# Mutational analysis of a minibinder against Salinigranum UreG

The target was the urease accessory protein UreG from Salinigranum, possibly a single domain of it. UreG proteins are GTPases that help deliver nickel to urease.

Target sequence: MSRTERENEDATRPRSYRDVPVVGIGGPVGSGKTSLIERLVPHLKTDDRTIGLIANDILTQEDANVLKESFAGEIPDDLVQGVETGACPHTGIREDPTMNLDKVTEYAQNYPELDLVLLESGGDNLAATFNPELADYFIYVISVAEGDDIPRKRGPGVVDCDLLVINKTDLAPHVGADLDVMERDTEEVRNGRPYVLTNCKEESGIEEVAAHVEREVLFA

The site combined helices and loops, spanning Arg18 to Pro21, the region around Pro132, the acidic Asp160 and Asp162, and Phe219 near the C-terminus. The binder was a 66-residue design with two helices.

Starting binder: MNNKPFTKKEIKEILFIIHKLRKWIEFYEKVYRDPEGTEEDLEFIEEPIEMEAEDLKDAIDRAERR

Structure prediction before any mutation:
Amino acid sequence: MSRTERENEDATRPRSYRDVPVVGIGGPVGSGKTSLIERLVPHLKTDDRTIGLIANDILTQEDANVLKESFAGEIPDDLVQGVETGACPHTGIREDPTMNLDKVTEYAQNYPELDLVLLESGGDNLAATFNPELADYFIYVISVAEGDDIPRKRGPGVVDCDLLVINKTDLAPHVGADLDVMERDTEEVRNGRPYVLTNCKEESGIEEVAAHVEREVLFA
Amino acid sequence: MNNKPFTKKEIKEILFIIHKLRKWIEFYEKVYRDPEGTEEDLEFIEEPIEMEAEDLKDAIDRAERR
Repeated sequence: MSRTERENEDATRPRSYRDVPVVGIGGPVGSGKTSLIERLVPHLKTDDRTIGLIANDILTQEDANVLKESFAGEIPDDLVQGVETGACPHTGIREDPTMNLDKVTEYAQNYPELDLVLLESGGDNLAATFNPELADYFIYVISVAEGDDIPRKRGPGVVDCDLLVINKTDLAPHVGADLDVMERDTEEVRNGRPYVLTNCKEESGIEEVAAHVEREVLFA
Repeated sequence: MNNKPFTKKEIKEILFIIHKLRKWIEFYEKVYRDPEGTEEDLEFIEEPIEMEAEDLKDAIDRAERR
């Protein structure tokens, strides 16, 4: 092996988490984060992209298993993994990024053509302080089912996320939520940053979420 | 040095580094404006900013040497 070949080999070192775009998907339990991922991936996998999925599950591998079943034959199982963060989320506001970053690096080393990782955060991810070490783009998911007052409470996830997803819009009449009020309040507290109304069952709004990721993270 | 235009792949690499650099600078500014932010916090954030800036320079240099 020549000196030039060794230098070229060093220049092509295995990728790490720093080389792969990571989209974090946070929000309260029950907001529909897993359903959003299930609907979003088919829109992002166009053009032969290799996508990895990480599900943070505080105590089990349940979310990862749901995603593995959903994408059986489409995404290799070893690109759909759970990361158990351990402690009860109610005792810590911020997720420890180390285990997730190690998993992204493992993906990148095993799949040199990895284009994107979607990372579902466990619990109510108040680490939506949006630390860039955790992820490169943050989607925060809230549900109409939890009430139309969530945006005006100005929680940090709603205010500071890169893209707010207001999910389960079909439930508005059933829970007495006023979507016009939610949109008005959202526009006020986000100061021009984007939001999308979705209904994952009917795939309403999913294409728009995918367009944001493609434009702002993948530069497509 | 040659005058070839950057390829689309080179441009996407550069844009991703710029995106990360922007996110770190925005975080720096947020901590700077926070009354509870410390000089230690800012110094910690300066390291990733410097790393991304160096990565940007390296990516441009590689594209130019092609």

All structures and binding effects reported here were computed, not measured in a laboratory. Each mutant was compared with its parent, the best design up to that point.

## 1. K23E/E52A

Scoring K23E/E52A suggested much poorer binding, with no reliable pose. In the parent, binder Lys23 lay against target Pro132 and formed a salt bridge with Asp162, while binder Glu52 paired with target Arg18. The mutations removed both ion pairs and probably brought an acid near Asp162. Either could have caused the decline.

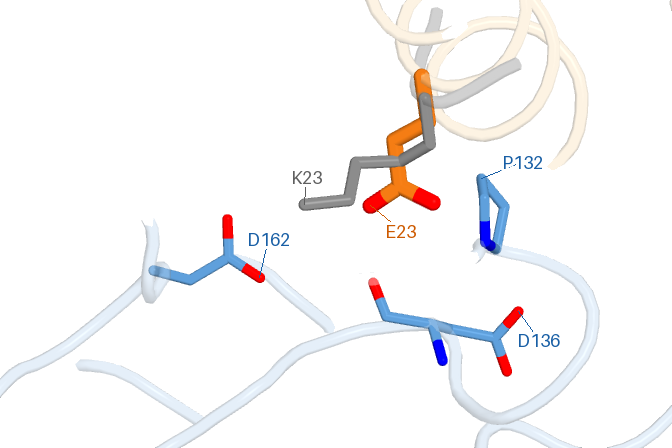
K23E overlaid on the parent's pose near target Pro132, Asp136 and Asp162, with the old side chain gray, the new one orange and target residues blue. In every panel, a dashed line is a polar contact in that particular model; only those that persist from model to model count as bonds in the text.

## 2. F16Y/F27L

Predicted affinity after F16Y/F27L fell sharply, and the binder could not be placed with confidence. On helix 1, Phe16 had nestled among target Val20, Pro21, Asp136 and Phe219, and Phe27 had rested on Pro132. An added hydroxyl may have suited the first, largely nonpolar patch poorly, while leucine gave up a flat ring at the second.

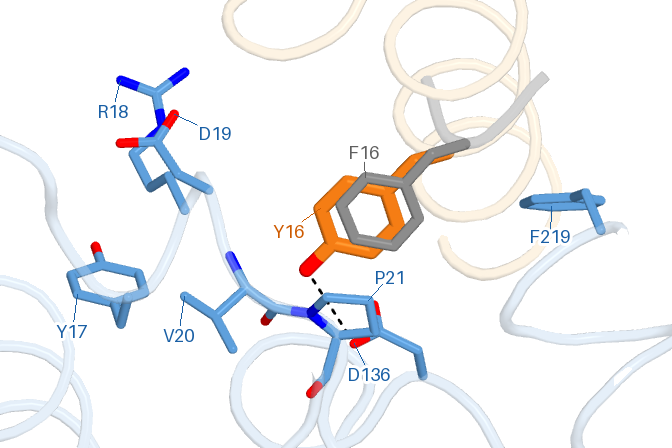
F16Y beside target Val20, Pro21, Asp136 and Phe219.

## 3. F16R/K20P

What F16R/K20P did to modelled binding was greatly reduce it, leaving no dependable pose. Arginine brought charge to the patch that binder Phe16 had filled. Binder Lys20 had contacted target Asp136 and hydrogen-bonded to the Arg18 backbone, despite their like charges. Proline could not donate that bond and probably distorted helix 1.

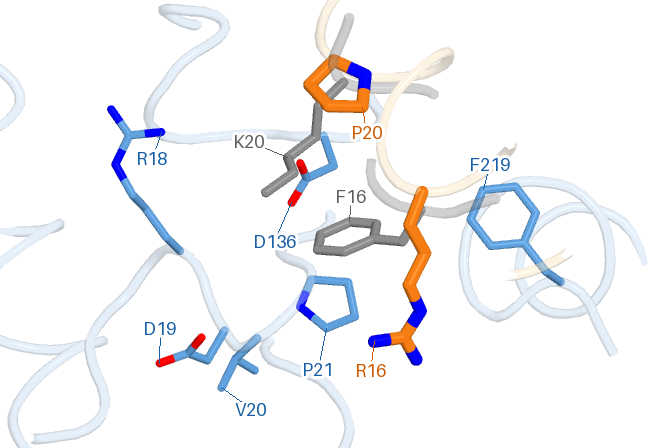
F16R/K20P near target Arg18, Val20, Pro21, Asp136 and Phe219.

## 4. L15Q/K23H

L15Q/K23H looked like a large step backward in the predictions, which gave no convincing complex. Glutamine made position 15 polar where binder Leu15 had met target Phe219. Histidine, shorter than lysine and mostly neutral, was unlikely to preserve the salt bridge from position 23 to target Asp162.

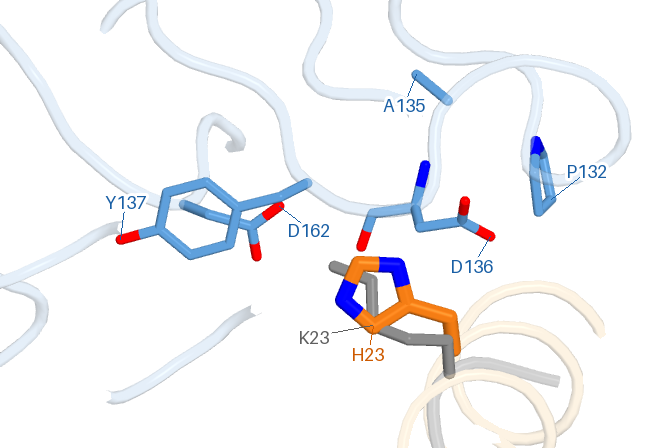
K23H near target Pro132, Asp136 and Asp162.

## 5. F16Y/K23A

Scoring F16Y/K23A pointed to far weaker binding, again without a trustworthy pose. Alanine removed the binder's positive charge beside target Asp162, and tyrosine again added a hydroxyl near Val20 and Pro21. Their separate effects could not be resolved, and the starting design remained the parent.

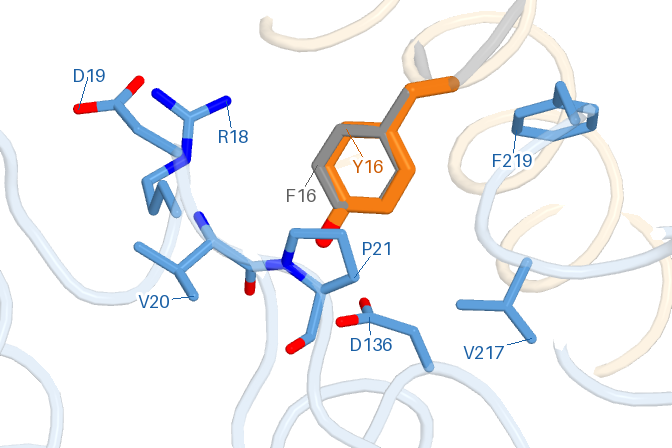
F16Y overlaid on the parent's pose near target Val20, Pro21, Asp136 and Phe219.

## 6. F27Y/R65W

Predicted affinity after F27Y/R65W improved. Binder Tyr27 kept the contact with target Pro132 and also reached Asn131, suggesting that this loop accommodated a longer, polar-tipped ring. Position 65 on helix 2 had no persistent target contact as either residue, although an indirect contribution could not be excluded. This mutant became the parent.

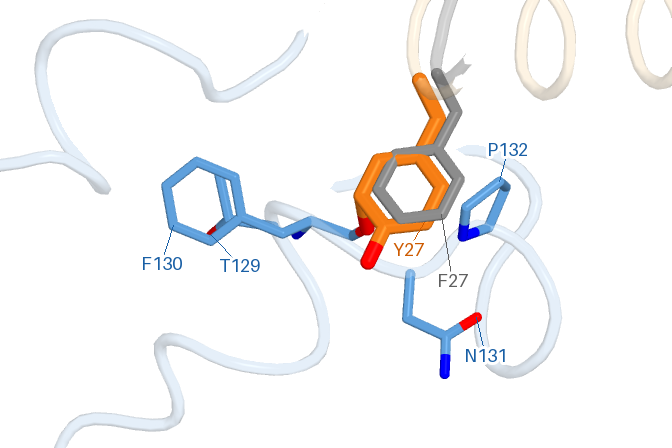
F27Y beside target Thr129, Phe130, Asn131 and Pro132.

## 7. K20L/K30M

Relative to the parent, K20L/K30M greatly reduced computed binding. Binder Lys20 lost its hold on the target's Arg18 backbone and Asp136, and Lys30 lost its salt bridge to Asp160. The binder adopted a different pose, with Leu20 against target Arg94 and Thr129, and Met30 against Arg154. One or both lysines may have set the original orientation.

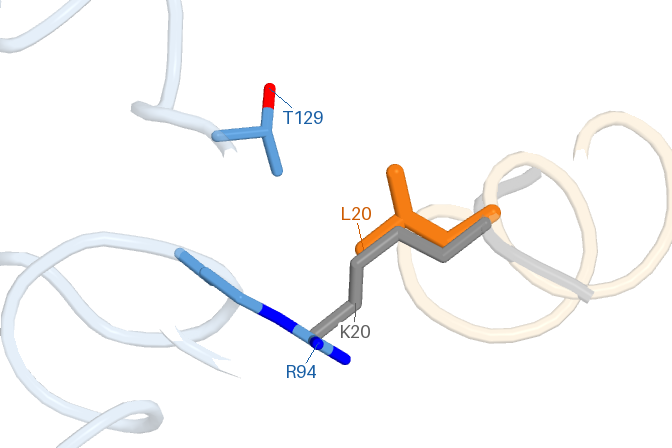
K20L near target Arg94 and Thr129, with the parent binder overlaid on the new pose.

## 8. E47G/E54Q

E47G/E54Q appeared to make little difference to predicted binding. Neither helix 2 position engaged the target consistently before or after mutation, which probably explained the tolerance. Binder Arg62 came near the like-charged target Arg13 without an evident net cost. The parent was retained.

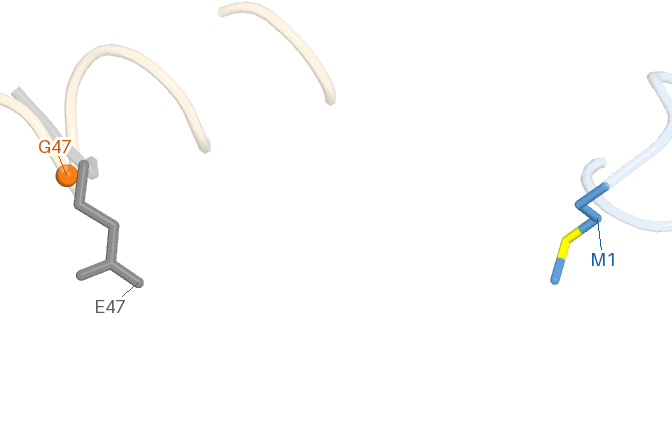
E47G shown with target Met1.

## 9. K8Q/K12R

Scoring K8Q/K12R suggested better binding. Binder position 8 stayed clear of stable contacts, Arg12 lay on target Phe219 as lysine had, and binder His19 lost its packing against target Asp136. Arginine's flat guanidinium group can suit an aromatic neighbor, but the contacts did not explain the gain. Both mutations were carried forward.

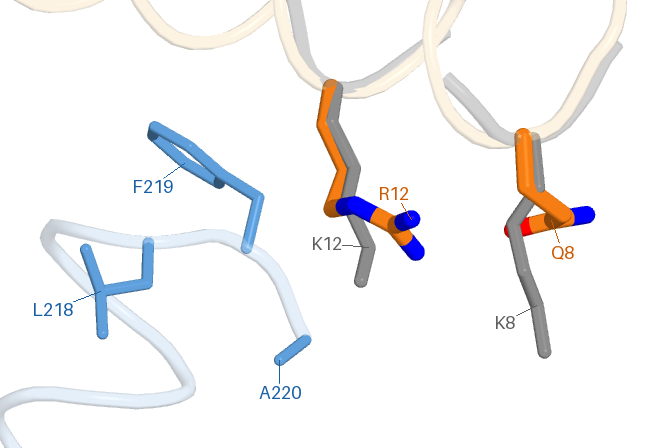
K8Q/K12R shown with target Leu218, Phe219 and Ala220.

## 10. K23A/R62A

Computed affinity after K23A/R62A dropped steeply, and no credible pose emerged. Binder Arg62 had made no lasting target contact, whereas Lys23 had engaged both Pro132 and Asp162. Loss of the lysine was the likelier cause, consistent with the large predicted decline in every mutant that replaced it, though it was never changed alone.

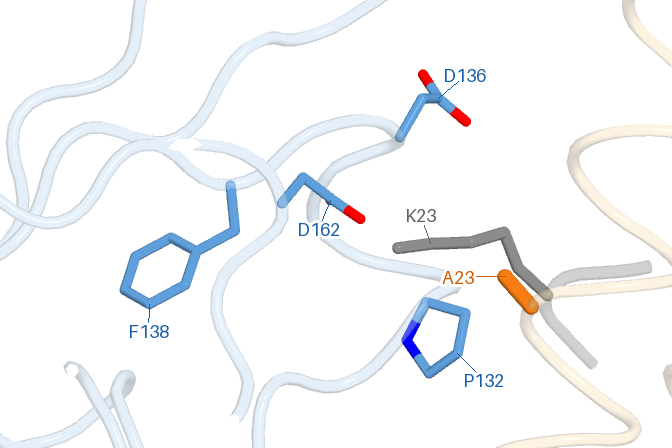
K23A near target Pro132, Asp136 and Asp162.

## 11. F16L/Y27I

The modelled effect of F16L/Y27I was a large reduction in binding. Binder Leu16 kept target Val20, Pro21 and Phe219 but lost Asp136. Tyr27 had by now covered target Phe130, Asn131 and Pro132, of which isoleucine retained only the proline.

The pose shifted, and binder Arg12 and Lys23 lost their packing while Lys20 lost its backbone hydrogen bond. New contacts, including binder Glu13 with target Arg13 and binder His19 with target Val217, did not compensate. Nonpolar character alone seemed insufficient to replace the two rings.

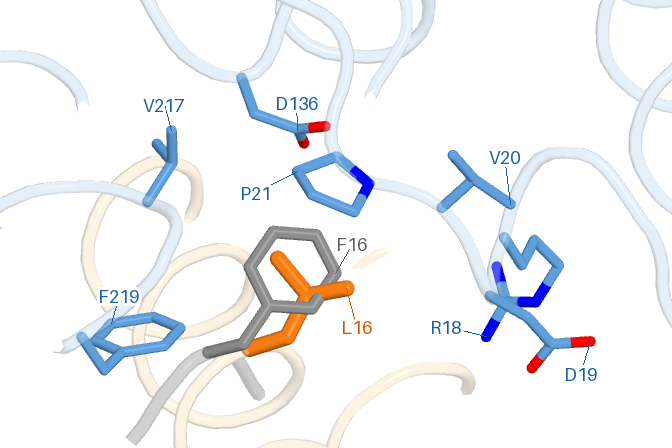
F16L beside target Val20, Pro21, Asp136 and Phe219.

## 12. F44H/P48E

F44H/P48E looked like an improvement in predicted binding. The pose shifted, and on helix 2, His44 hydrogen-bonded to target Glu133, which phenylalanine had only grazed. Glu48 formed a salt bridge with target Arg18 where proline had made no regular contact, although it also approached the like-charged Glu133. The new polar pairings plausibly outweighed that repulsion, and removing proline may have steadied the helix. This mutant became the parent.

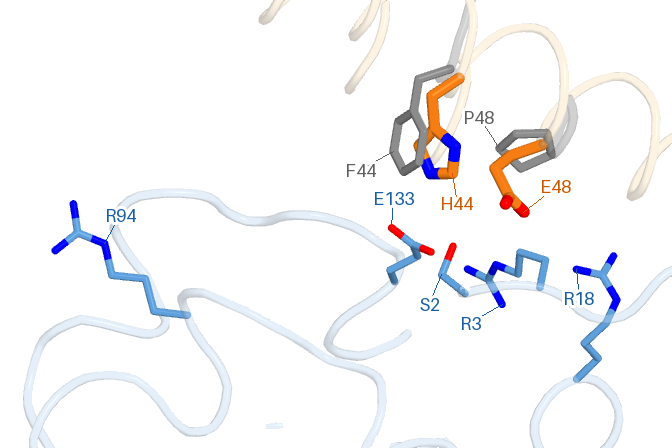
F44H/P48E near target Arg18 and Glu133.

## 13. R12K/E52L

Scoring R12K/E52L indicated poorer binding. In this parent, binder Arg12 both lay on target Phe219 and hydrogen-bonded to its backbone, and lysine kept only the packing. Leu52 merely brushed target Arg18 where glutamate had formed a salt bridge, and binder Lys23 came away from target Pro132. Either lost polar interaction could have contributed, and the mutant was not kept.

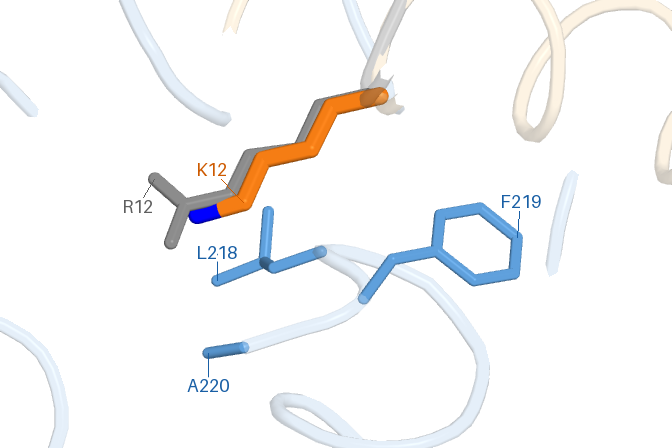
R12K beside target Leu218, Phe219 and Ala220.

## 14. E52D/E54D

Predicted affinity after E52D/E54D was essentially unchanged. Binder Asp52 preserved the salt bridge to target Arg18, and position 54 still had no sustained contact. Charge therefore appeared to matter more than length at position 52. The parent was retained.

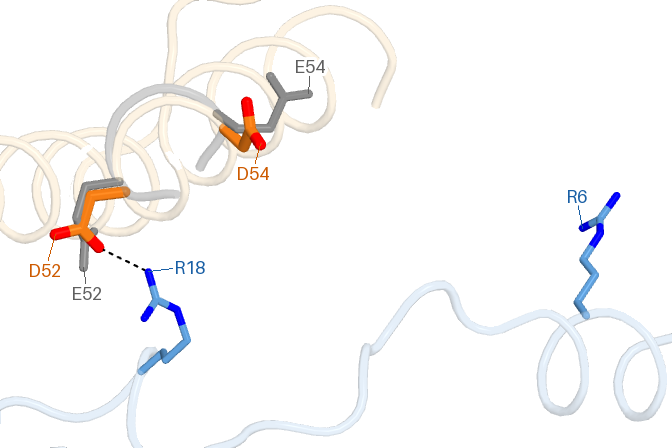
E52D/E54D shown with target Arg6 and Arg18.

## 15. W24Y/Y27R

What W24Y/Y27R did to computed binding was weaken it substantially. Binder Tyr24 kept target Pro132 but lost tryptophan's contact with Glu133, and Arg27 kept Pro132 but lost Phe130 and Asn131. As the pose shifted, binder Lys23 left Pro132 and His44 lost its hydrogen bond to Glu133. A new backbone hydrogen bond between binder Met51 and target Arg18 did not offset this. Broad aromatic coverage of the loop probably mattered.

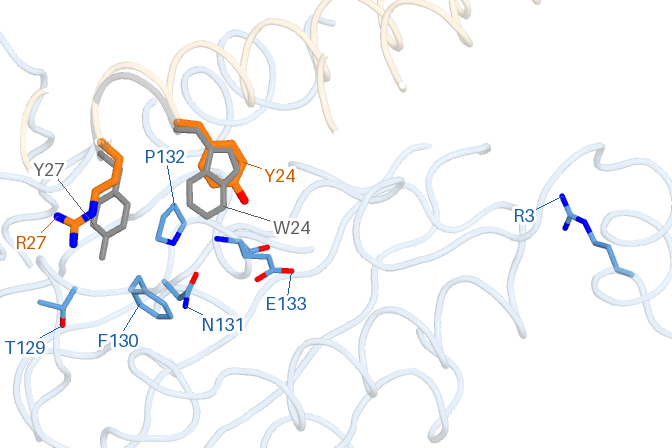
W24Y/Y27R beside target Phe130, Asn131, Pro132 and Glu133.

## Final design and target preferences

The best design was mutant 12, carrying K8Q/K12R/F27Y/F44H/P48E/R65W. Its interface was modelled with confidence, and it was predicted to bind far better than the starting design.

Final binder: MNNKPFTQKEIREILFIIHKLRKWIEYYEKVYRDPEGTEEDLEHIEEEIEMEAEDLKDAIDRAEWR

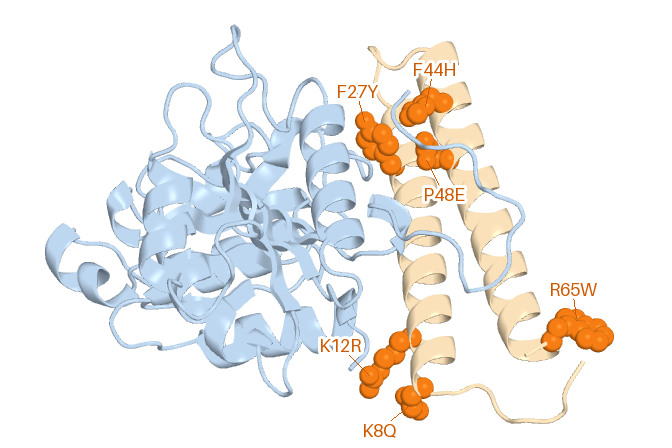
The final complex, with the target pale blue, the binder pale orange and side chains that differ from the start as orange spheres.

Because mutations came in pairs, preferences at single positions remained inferences. On helix 1, the predictions favored Phe16 in the patch formed by target Val20, Pro21 and Phe219, with Leu15 and Arg12 also on Phe219 and His19 bonded to the Asp136 backbone. They favored the large aromatics Trp24 and Tyr27 over the target's Pro132 loop, and lysines at 20, 23 and 30, facing the Arg18 backbone, Asp162 and Asp160 respectively.

On helix 2, the predictions favored a hydrogen-bonding residue at 44 for target Glu133, and acids at 48 and 52 for target Arg18, which binder Met51 and the untested Asp55 also engaged. Either glutamate or aspartate served at 52, while positions 47 and 54 tolerated the changes tried. They disfavored replacing Phe16, even with tyrosine, shrinking or removing the rings at 24 and 27, placing proline within helix 1, and giving up the charges that paired with the target.